# Shaping a nanobody against an Lrp/AsnC family regulator

The target is an Lrp/AsnC family transcriptional regulator from the TACK group of archaea, possibly a single domain of it. The site combines a helical surface with neighbouring strand and loop residues.

Target sequence: MVEAFIFIVAEPNKIDKVGTEVRKIENVKEAYAVTGEFDIVIKVEAKDFSELSKVVKDKLLNIAGVVKTTTSVVIERY

The binder is a 119-residue nanobody that starts as: EVQLVESGGGLVQPGGSLRLSCAASGFISDKDIMSWVRQAPGKGLEWVSYIVEKYRYTNYADSVKGRFTISRDNSKNTLYLQMNSLRAEDTASYYCARFGVYYDGDIVWGQGTLVTVSS

Computed backbone of the complex, before any changes:
């Protein structure tokens, strides 16, 4: 089991569309629109790094309006 | 473009040791997740171990804890797997893999090196 936070930059005026589309992805457990350098932050779960890679490459990056993503894999919970 | 080349596989008796190496060409960040992944004959992929050098964090599958040690030499762009107390069930093709933080979820794979543990 791998947990990650994925930080998404979206095109102007497409943040809500991107947010709606990411929620459709089974791996996405939480999704938030945020202020700052990123537009949307999601928490994802995958069984391994191969599945996590497919979520980013095959699902997230194919959503119209996604400009780039940054994936932060959880290594420790406090 | 990052390329990964594994070496060090071979035939070894049960209880023996091998050290696998993975030489990288191209840039590997100390924030990247560098992994050893194995595939036993007729089986799926098993993540054996991974390391994130910046955080000095290592992780091991339960099946190899205490027997295998992952390490990384950033100055040589090389990942290692020291395998001790080898068992027949460790027989597999061993792959080096990089999951990059800044590369949109890409995994770079090596071509693999075969480890055979047999009496």
């Amino acid at each position: 089991m791998v947990e990650a936070f994925i930080f998404i930059v979206a095109e102007p005026n497409k943040i809500d569309k991107v947010g709606t589309e990411v929620r459709k992805i089974e791996n996405v457990k939480e999704a938030y629109a945020v202020t700052g350098e990123f537009d949307i932050v999601i928490k994802v779960e995958a069984k391994d790094f191969s599945e996590l890679s497919k979520v980013v490459k095959d699902k997230l990056l194919n959503i119209a309006g996604v400009v780039k993503t940054t994936t932060s894999v959880v290594i420790e919970r406090y | 473009e990052v390329q990964l080349v594994e070496s060090g596989g071979g035939l070894v008796q049960p209880g023996g040791s091998l050290r696998l190496s993975c030489a990288a060409s191209g840039f590997i960040s100390d924030k990247d997740i560098m992994s050893w992944v194995r595939q036993a004959p007729g089986k799926g992929l098993e993540w054996v171990s991974y390391i994130v050098e910046k955080y000095r964090y290592t992780n091991y599958a339960d099946s190899v804890k205490g027997r295998f040690t992952i390490s990384r030499d950033n100055s040589k762009n090389t990942l290692y797997l020291q395998m001790n107390s080898l068992r027949a069930e460790d027989t597999a093709s061993y792959y080096c893999a990089r999951f990059g933080v800044y590369y949109d979820g890409d995994i770079v794979w090596g071509q693999g090196t075969l480890v055979t543990v047999s009496s």

Numbering runs sequentially along each chain and follows no antibody scheme. All structures and outcomes here are computed, and none has been checked by experiment.

The target's helical surface includes F49, S50, L52, S53, V56, K57 and L61. Its strands supply K68 through T71 and V73, and its loops add D48 and I75. Every mutation is in the binder, and each trial starts from, and is compared with, the best design so far.

## Trial 1: Y50A

How does Y50A alter the interaction with the target?

Result: The predicted interaction weakens. Y50 in CDR2 rests against target F49, and with alanine there the binder has no reliable placement. The lost contact between aromatic rings is the likely cause, and Y50 stays.

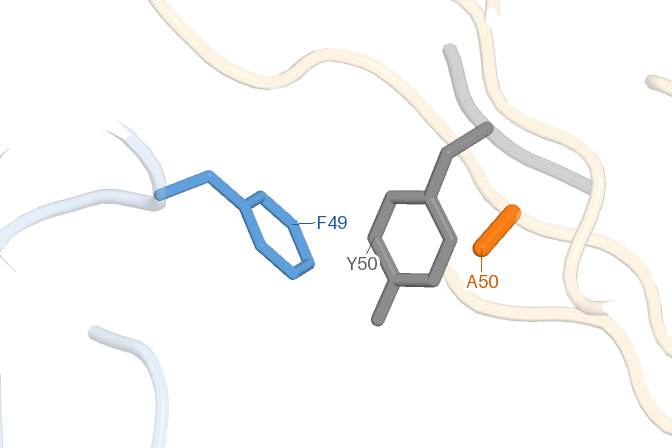
Y50A beside target F49, with the old side chain gray, the new one orange and target residues blue. The close-ups each come from a single predicted structure, whose polar contacts are dashed; only those that persist from model to model count as bonds in the text.

## Trial 2: F99M, V101N, D104Y, G105S

Are F99M, V101N, D104Y and G105S worth keeping?

Result: No, predicted binding declines sharply. Before these CDR3 mutations, F99 nestles among target F49, L52, S53 and T71, and V101 grazes target T70 and T71. D104 meets target L61, while G105 hydrogen-bonds through its backbone to target S53. The variant cannot be placed with confidence, and no single mutation can be blamed.

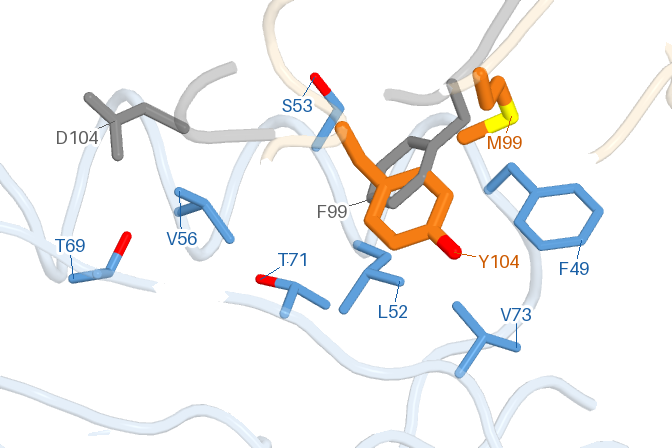
F99M and D104Y with target F49, L52, S53, V56, T69, T71 and V73.

## Trial 3: G105A

Does G105A help, hurt or make no difference?

Result: It helps predicted binding. A105 keeps the backbone hydrogen bond to target S53 and adds contact with target V56. Its methyl group probably covers hydrophobic surface that glycine cannot reach. G105A is carried forward.

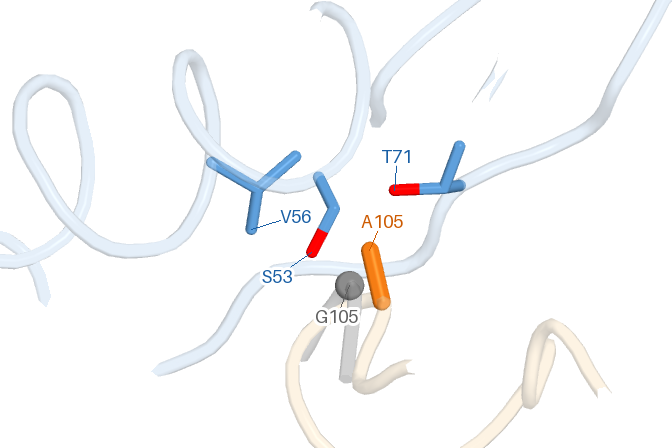
G105A with target S53, V56 and T71.

## Trial 4: S35M, Y50E, D106Y

With S35M, Y50E and D106Y, does the binder become less sticky?

Result: Yes, it is predicted to be far less sticky. Beforehand, S35 in CDR1 brushes target F49, Y50 leans on the same ring, and D106 in CDR3 forms a salt bridge with target K57. The variant has no dependable binding geometry and is dropped. Both a charge beside target F49 and the loss of the ion pair may contribute.

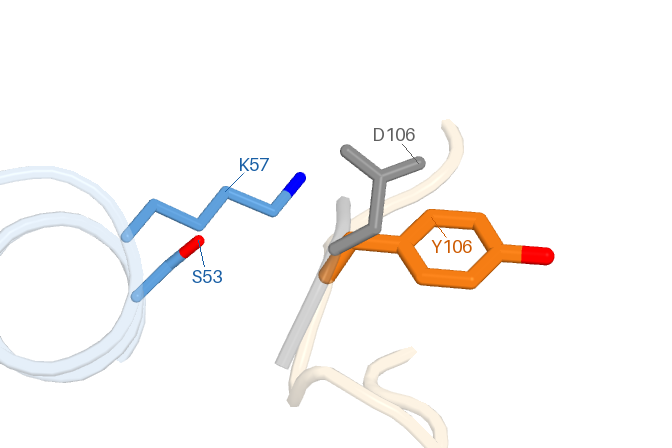
D106Y with target S53 and K57.

## Trial 5: I33M, Y57F, D104P, A105Q

Would swapping in I33M, Y57F, D104P and A105Q be an upgrade?

Result: No, it is a large predicted downgrade. In the best design so far, I33 in CDR1 touches target F49 and V73, and Y57 in CDR2 touches target I75. D104 and A105 lie against the target's helical surface. Proline may distort CDR3, or glutamine may crowd it, but the modelled complex is too uncertain to tell.

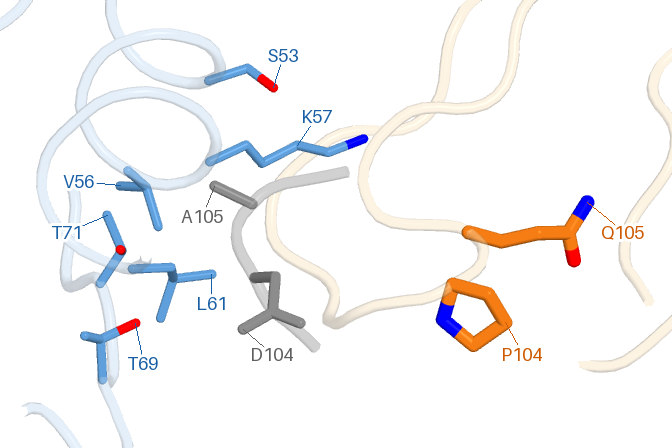
A105Q and D104P laid onto the earlier design's pose, near target S53, V56, K57 and L61.

## Trial 6: S35Y, Y55R, Y57N

What do S35Y, Y55R and Y57N do to the interaction?

Result: The predicted interaction is greatly diminished. Y35 now presses on target F49, R55 and N57 keep the CDR2 contacts with target I75, and R55 adds a hydrogen bond to target Y78. However, framework W47 loses target D48 and S50, and I107 in CDR3 loses target F49. Local gains can come with losses elsewhere, and this set is discarded.

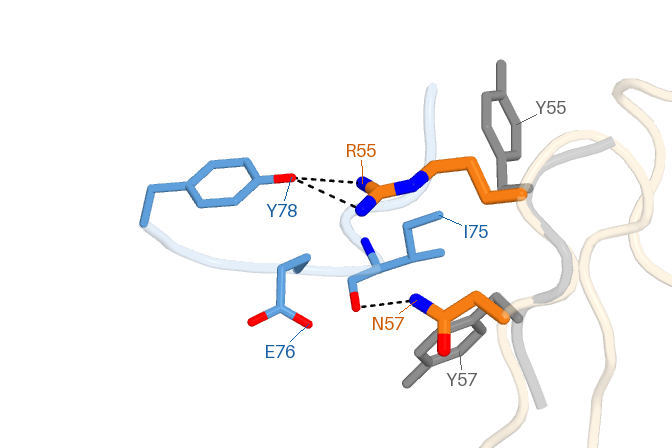
Y55R and Y57N with target I75, E76 and Y78.

## Trial 7: Y55H, Y57R, A105R, D106E

If Y55H, Y57R, A105R and D106E were adopted, would they be worth keeping?

Result: No, predicted binding falls steeply. The mutations replace both tyrosines on target I75, the alanine on target V56 and the aspartate paired with target K57. No convincing complex emerges. Long, charged arginines may suit these hydrophobic contacts poorly, though neither is tested alone.

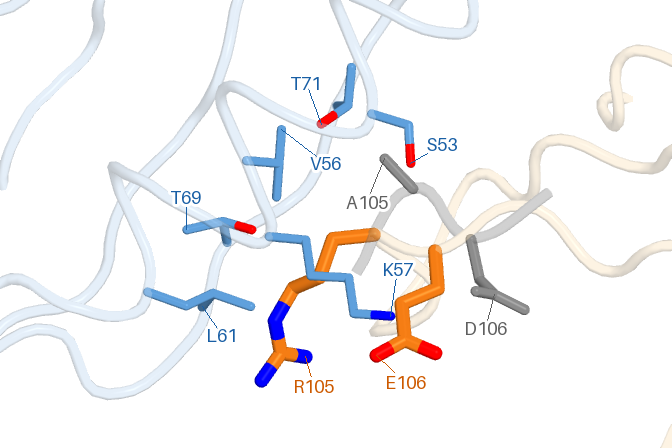
A105R and D106E with target S53, V56, K57 and L61.

## Trial 8: I33P, D104N, I107L

How do I33P, D104N and I107L rate: helpful, harmful or neutral?

Result: Helpful, by prediction. N104 still touches target L61 and adds hydrogen bonds with target T69, including its backbone. Unlike aspartate, asparagine has a side chain that can donate hydrogen bonds, which may suit this strand. Binder V101 also gains a backbone-to-backbone hydrogen bond with target T71.

P33 keeps target F49 but gives up V73, while L107 keeps target S53 and trades F49 for S50. The mutations share the credit, and all three are carried forward.

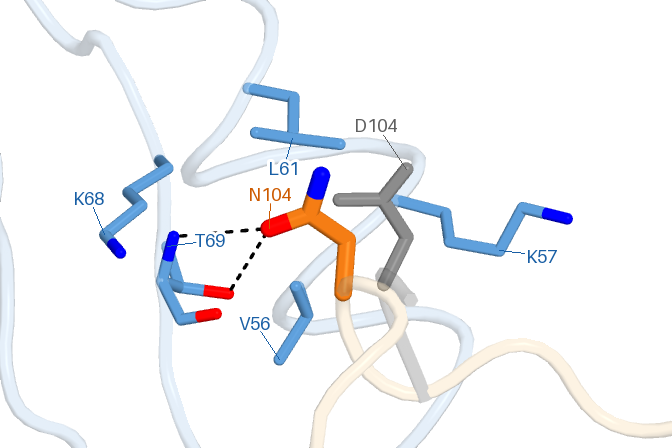
D104N with target V56, K57, L61, K68 and T69.

## Trial 9: K31N, R56N, Y103H, D106E

Do K31N, R56N, Y103H and D106E make the binder less sticky?

Result: No, it is predicted to become stickier. Binder positions 31, 56 and 103, one in each CDR, make no lasting target contact before or after. D106E loses the salt bridge, and the glutamate only skims target S53 and K57. These contacts do not explain the gain. All four mutations join the best design so far.

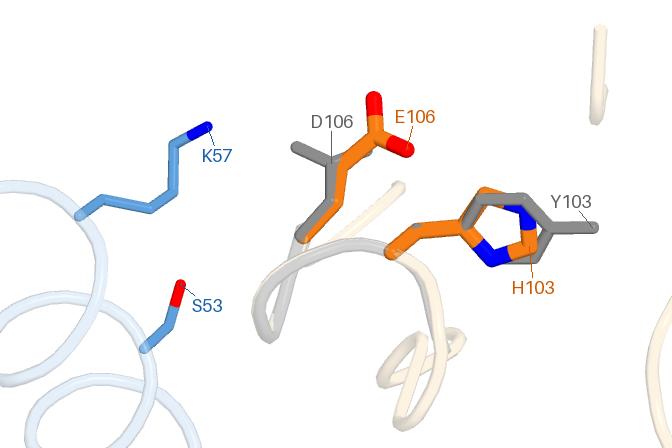
D106E and Y103H with target S53 and K57.

## Trial 10: Y57V

Suppose Y57V is swapped in. Is that an upgrade?

Result: No, it is a predicted downgrade. Valine still touches target I75, but binder V101 no longer packs against target T71. The larger ring may help seat the binder as a whole, and Y57 stays.

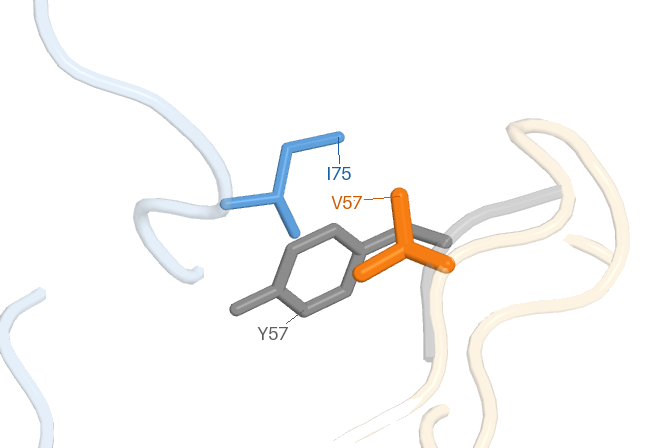
Y57V with target I75.

## Trial 11: L107A

How does L107A change the interaction?

Result: The modelled interaction is much weaker. L107 sits against target S50, whereas alanine only just reaches target S53. Binder W47 also loses target F49 and S50, which suggests that leucine supports the neighbouring framework contacts. L107 stays.

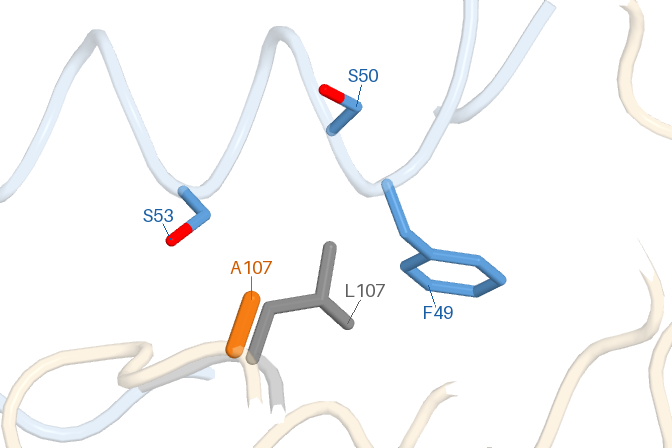
L107A with target F49, S50 and S53.

## Trial 12: Y57I, F99H, Y102F, N104H

Do Y57I, F99H, Y102F and N104H earn a place in the binder?

Result: No, predicted binding drops a long way. The mutations alter the partners of target I75 (binder Y57), T70 (binder Y102), and L61 and T69 (binder N104). They also put a more polar ring where F99 meets target F49, L52, S53, T71 and V73. That polarity is a plausible cost, but the variant's placement is unreliable and the causes cannot be separated.

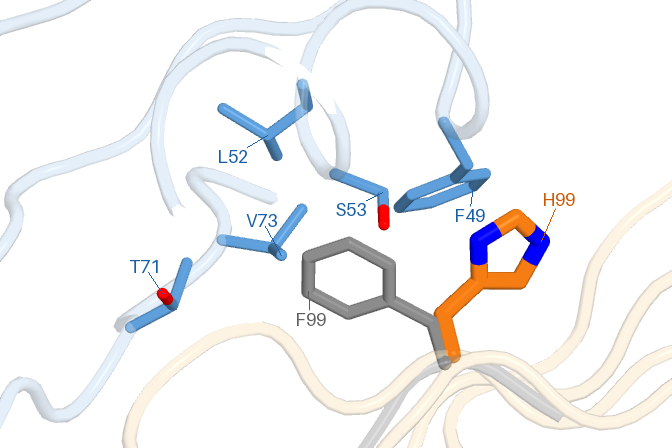
F99H laid onto the earlier design's pose, with target F49, L52, S53, T71 and V73.

## Trial 13: F99V, Y102A, L107W

Do F99V, Y102A and L107W help, hurt or change nothing?

Result: They hurt predicted binding badly. Valine shrinks the side chain in the hydrophobic patch around target F49, alanine removes the ring at target T70, and tryptophan adds bulk by target S50. No trustworthy arrangement is found, so gaps and crowding both remain possible explanations.

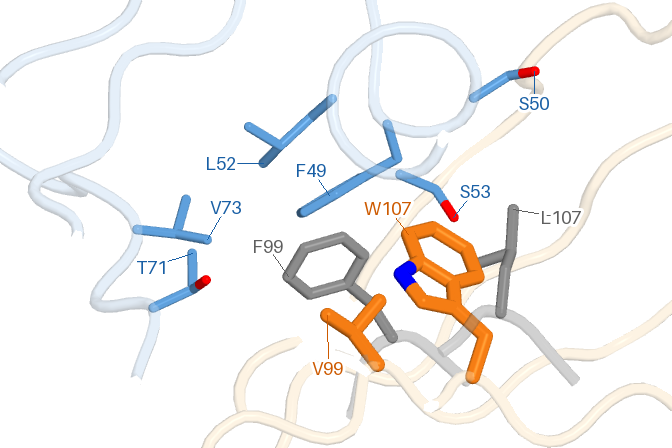
F99V and L107W with target F49, S50, L52, S53, T71 and V73.

## Trial 14: P33I

With P33I restoring the starting residue, is the binder less sticky?

Result: Yes, it is expected to be less sticky. I33 keeps target F49 and regains V73, and binder Y57 gains a hydrogen bond to the backbone of target I75. Yet binder V101 loses its packing against target T71, as it does with Y57V, hinting that the fit along this strand matters more. P33 stays.

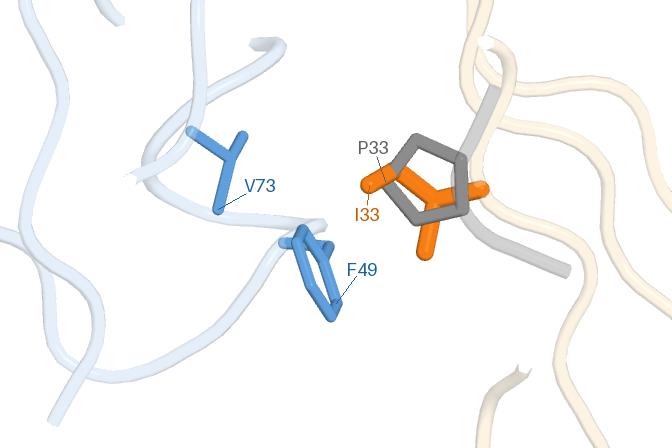
P33I with target F49 and V73.

## Trial 15: N104H

Would N104H be a step up?

Result: No, it is a step down in predicted binding. Histidine keeps the contact with target L61 and a hydrogen bond to target T69, but loses the bond to that residue's backbone. Asparagine's amide seems to fit the geometry better, and N104 stays.

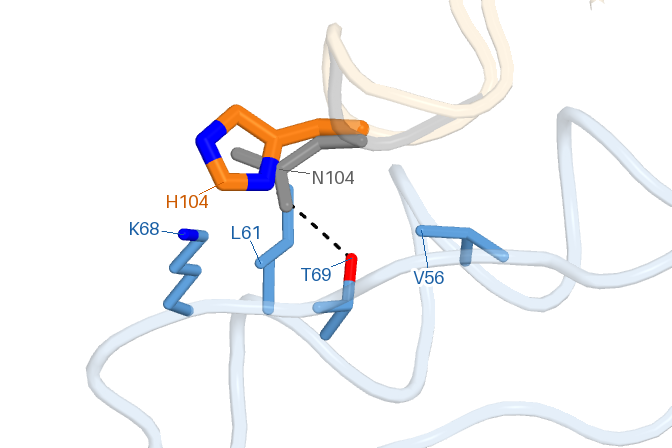
N104H with target V56, L61, K68 and T69.

## Trial 16: L107R

What effect does L107R have on the interaction?

Result: The computed interaction is diminished. Where leucine rests on target S50, arginine hydrogen-bonds to it and lies along target F49 and S53. As with L107A, binder W47 loses target F49 and S50, and the new contacts apparently fail to compensate. L107 stays.

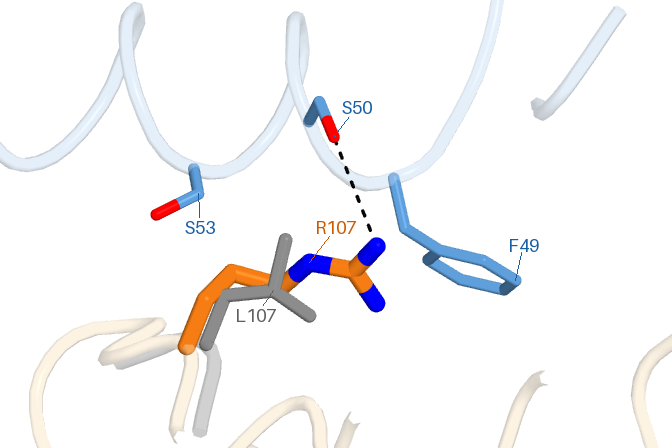
L107R with target F49, S50 and S53.

## Trial 17: P33G, Y57R, Y102S, L107Y

Are P33G, Y57R, Y102S and L107Y worth adopting?

Result: No, predicted binding is far poorer. The replaced residues touch target F49, I75, T70 and S50, respectively. Added flexibility, lost rings and extra bulk at position 107 could each matter, but the variant settles into no clear binding mode and is dropped.

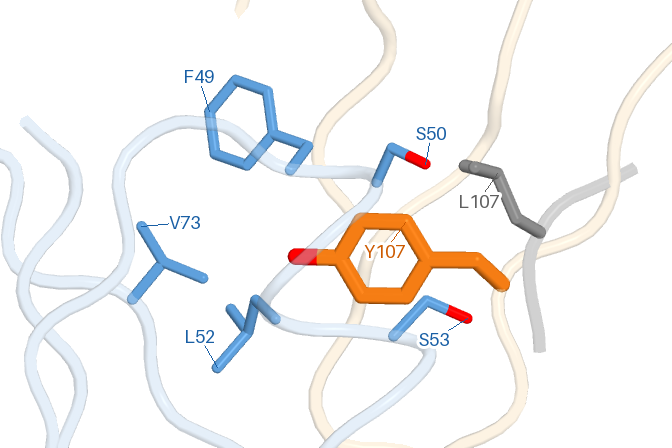
L107Y with target F49, S50, L52, S53 and V73.

## What this target wants from a binder

The best design overall comes from trial 9 and carries K31N, I33P, R56N, Y103H, D104N, G105A, D106E and I107L. Its predicted binding is far better than the starting design's, and its interface is modelled with confidence.

Final sequence: EVQLVESGGGLVQPGGSLRLSCAASGFISDNDPMSWVRQAPGKGLEWVSYIVEKYNYTNYADSVKGRFTISRDNSKNTLYLQMNSLRAEDTASYYCARFGVYHNAELVWGQGTLVTVSS

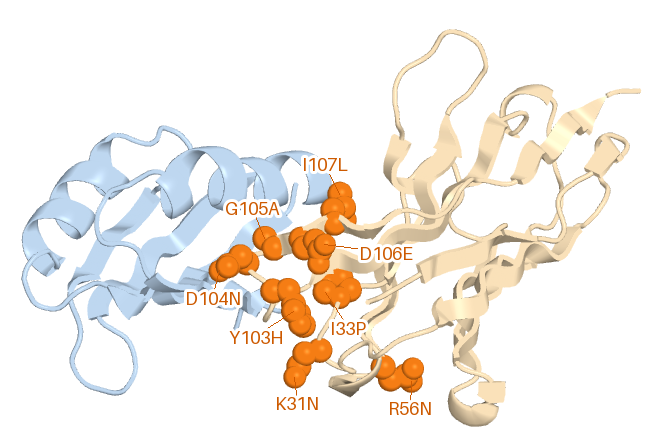
The final complex, with the target pale blue, the binder pale orange and side chains that differ from the start as orange spheres.

The predictions favor aromatic and nonpolar side chains around target F49, supplied by binder P33, W47, Y50 and F99. F99 also reaches target L52 and V73, although it is never mutated alone. Binder Y55 and Y57 cover target I75, with tyrosine preferred to valine at 57.

Along the target's strand, they favor hydrogen bonds to the backbone, from binder N104 to target T69 and from binder V101 to target T71, with binder Y102 resting on target T70. On the helical side, they favor a small alanine at binder position 105 against target V56, and a medium-sized leucine at 107 against target S50. The salt bridge to target K57 appears dispensable.

The predictions argue against trimming binder Y50, Y57 or L107, and against isoleucine at 33, histidine at 104 or arginine at 107. They also disfavor new contacts that come at the expense of the packing made by binder W47 or V101.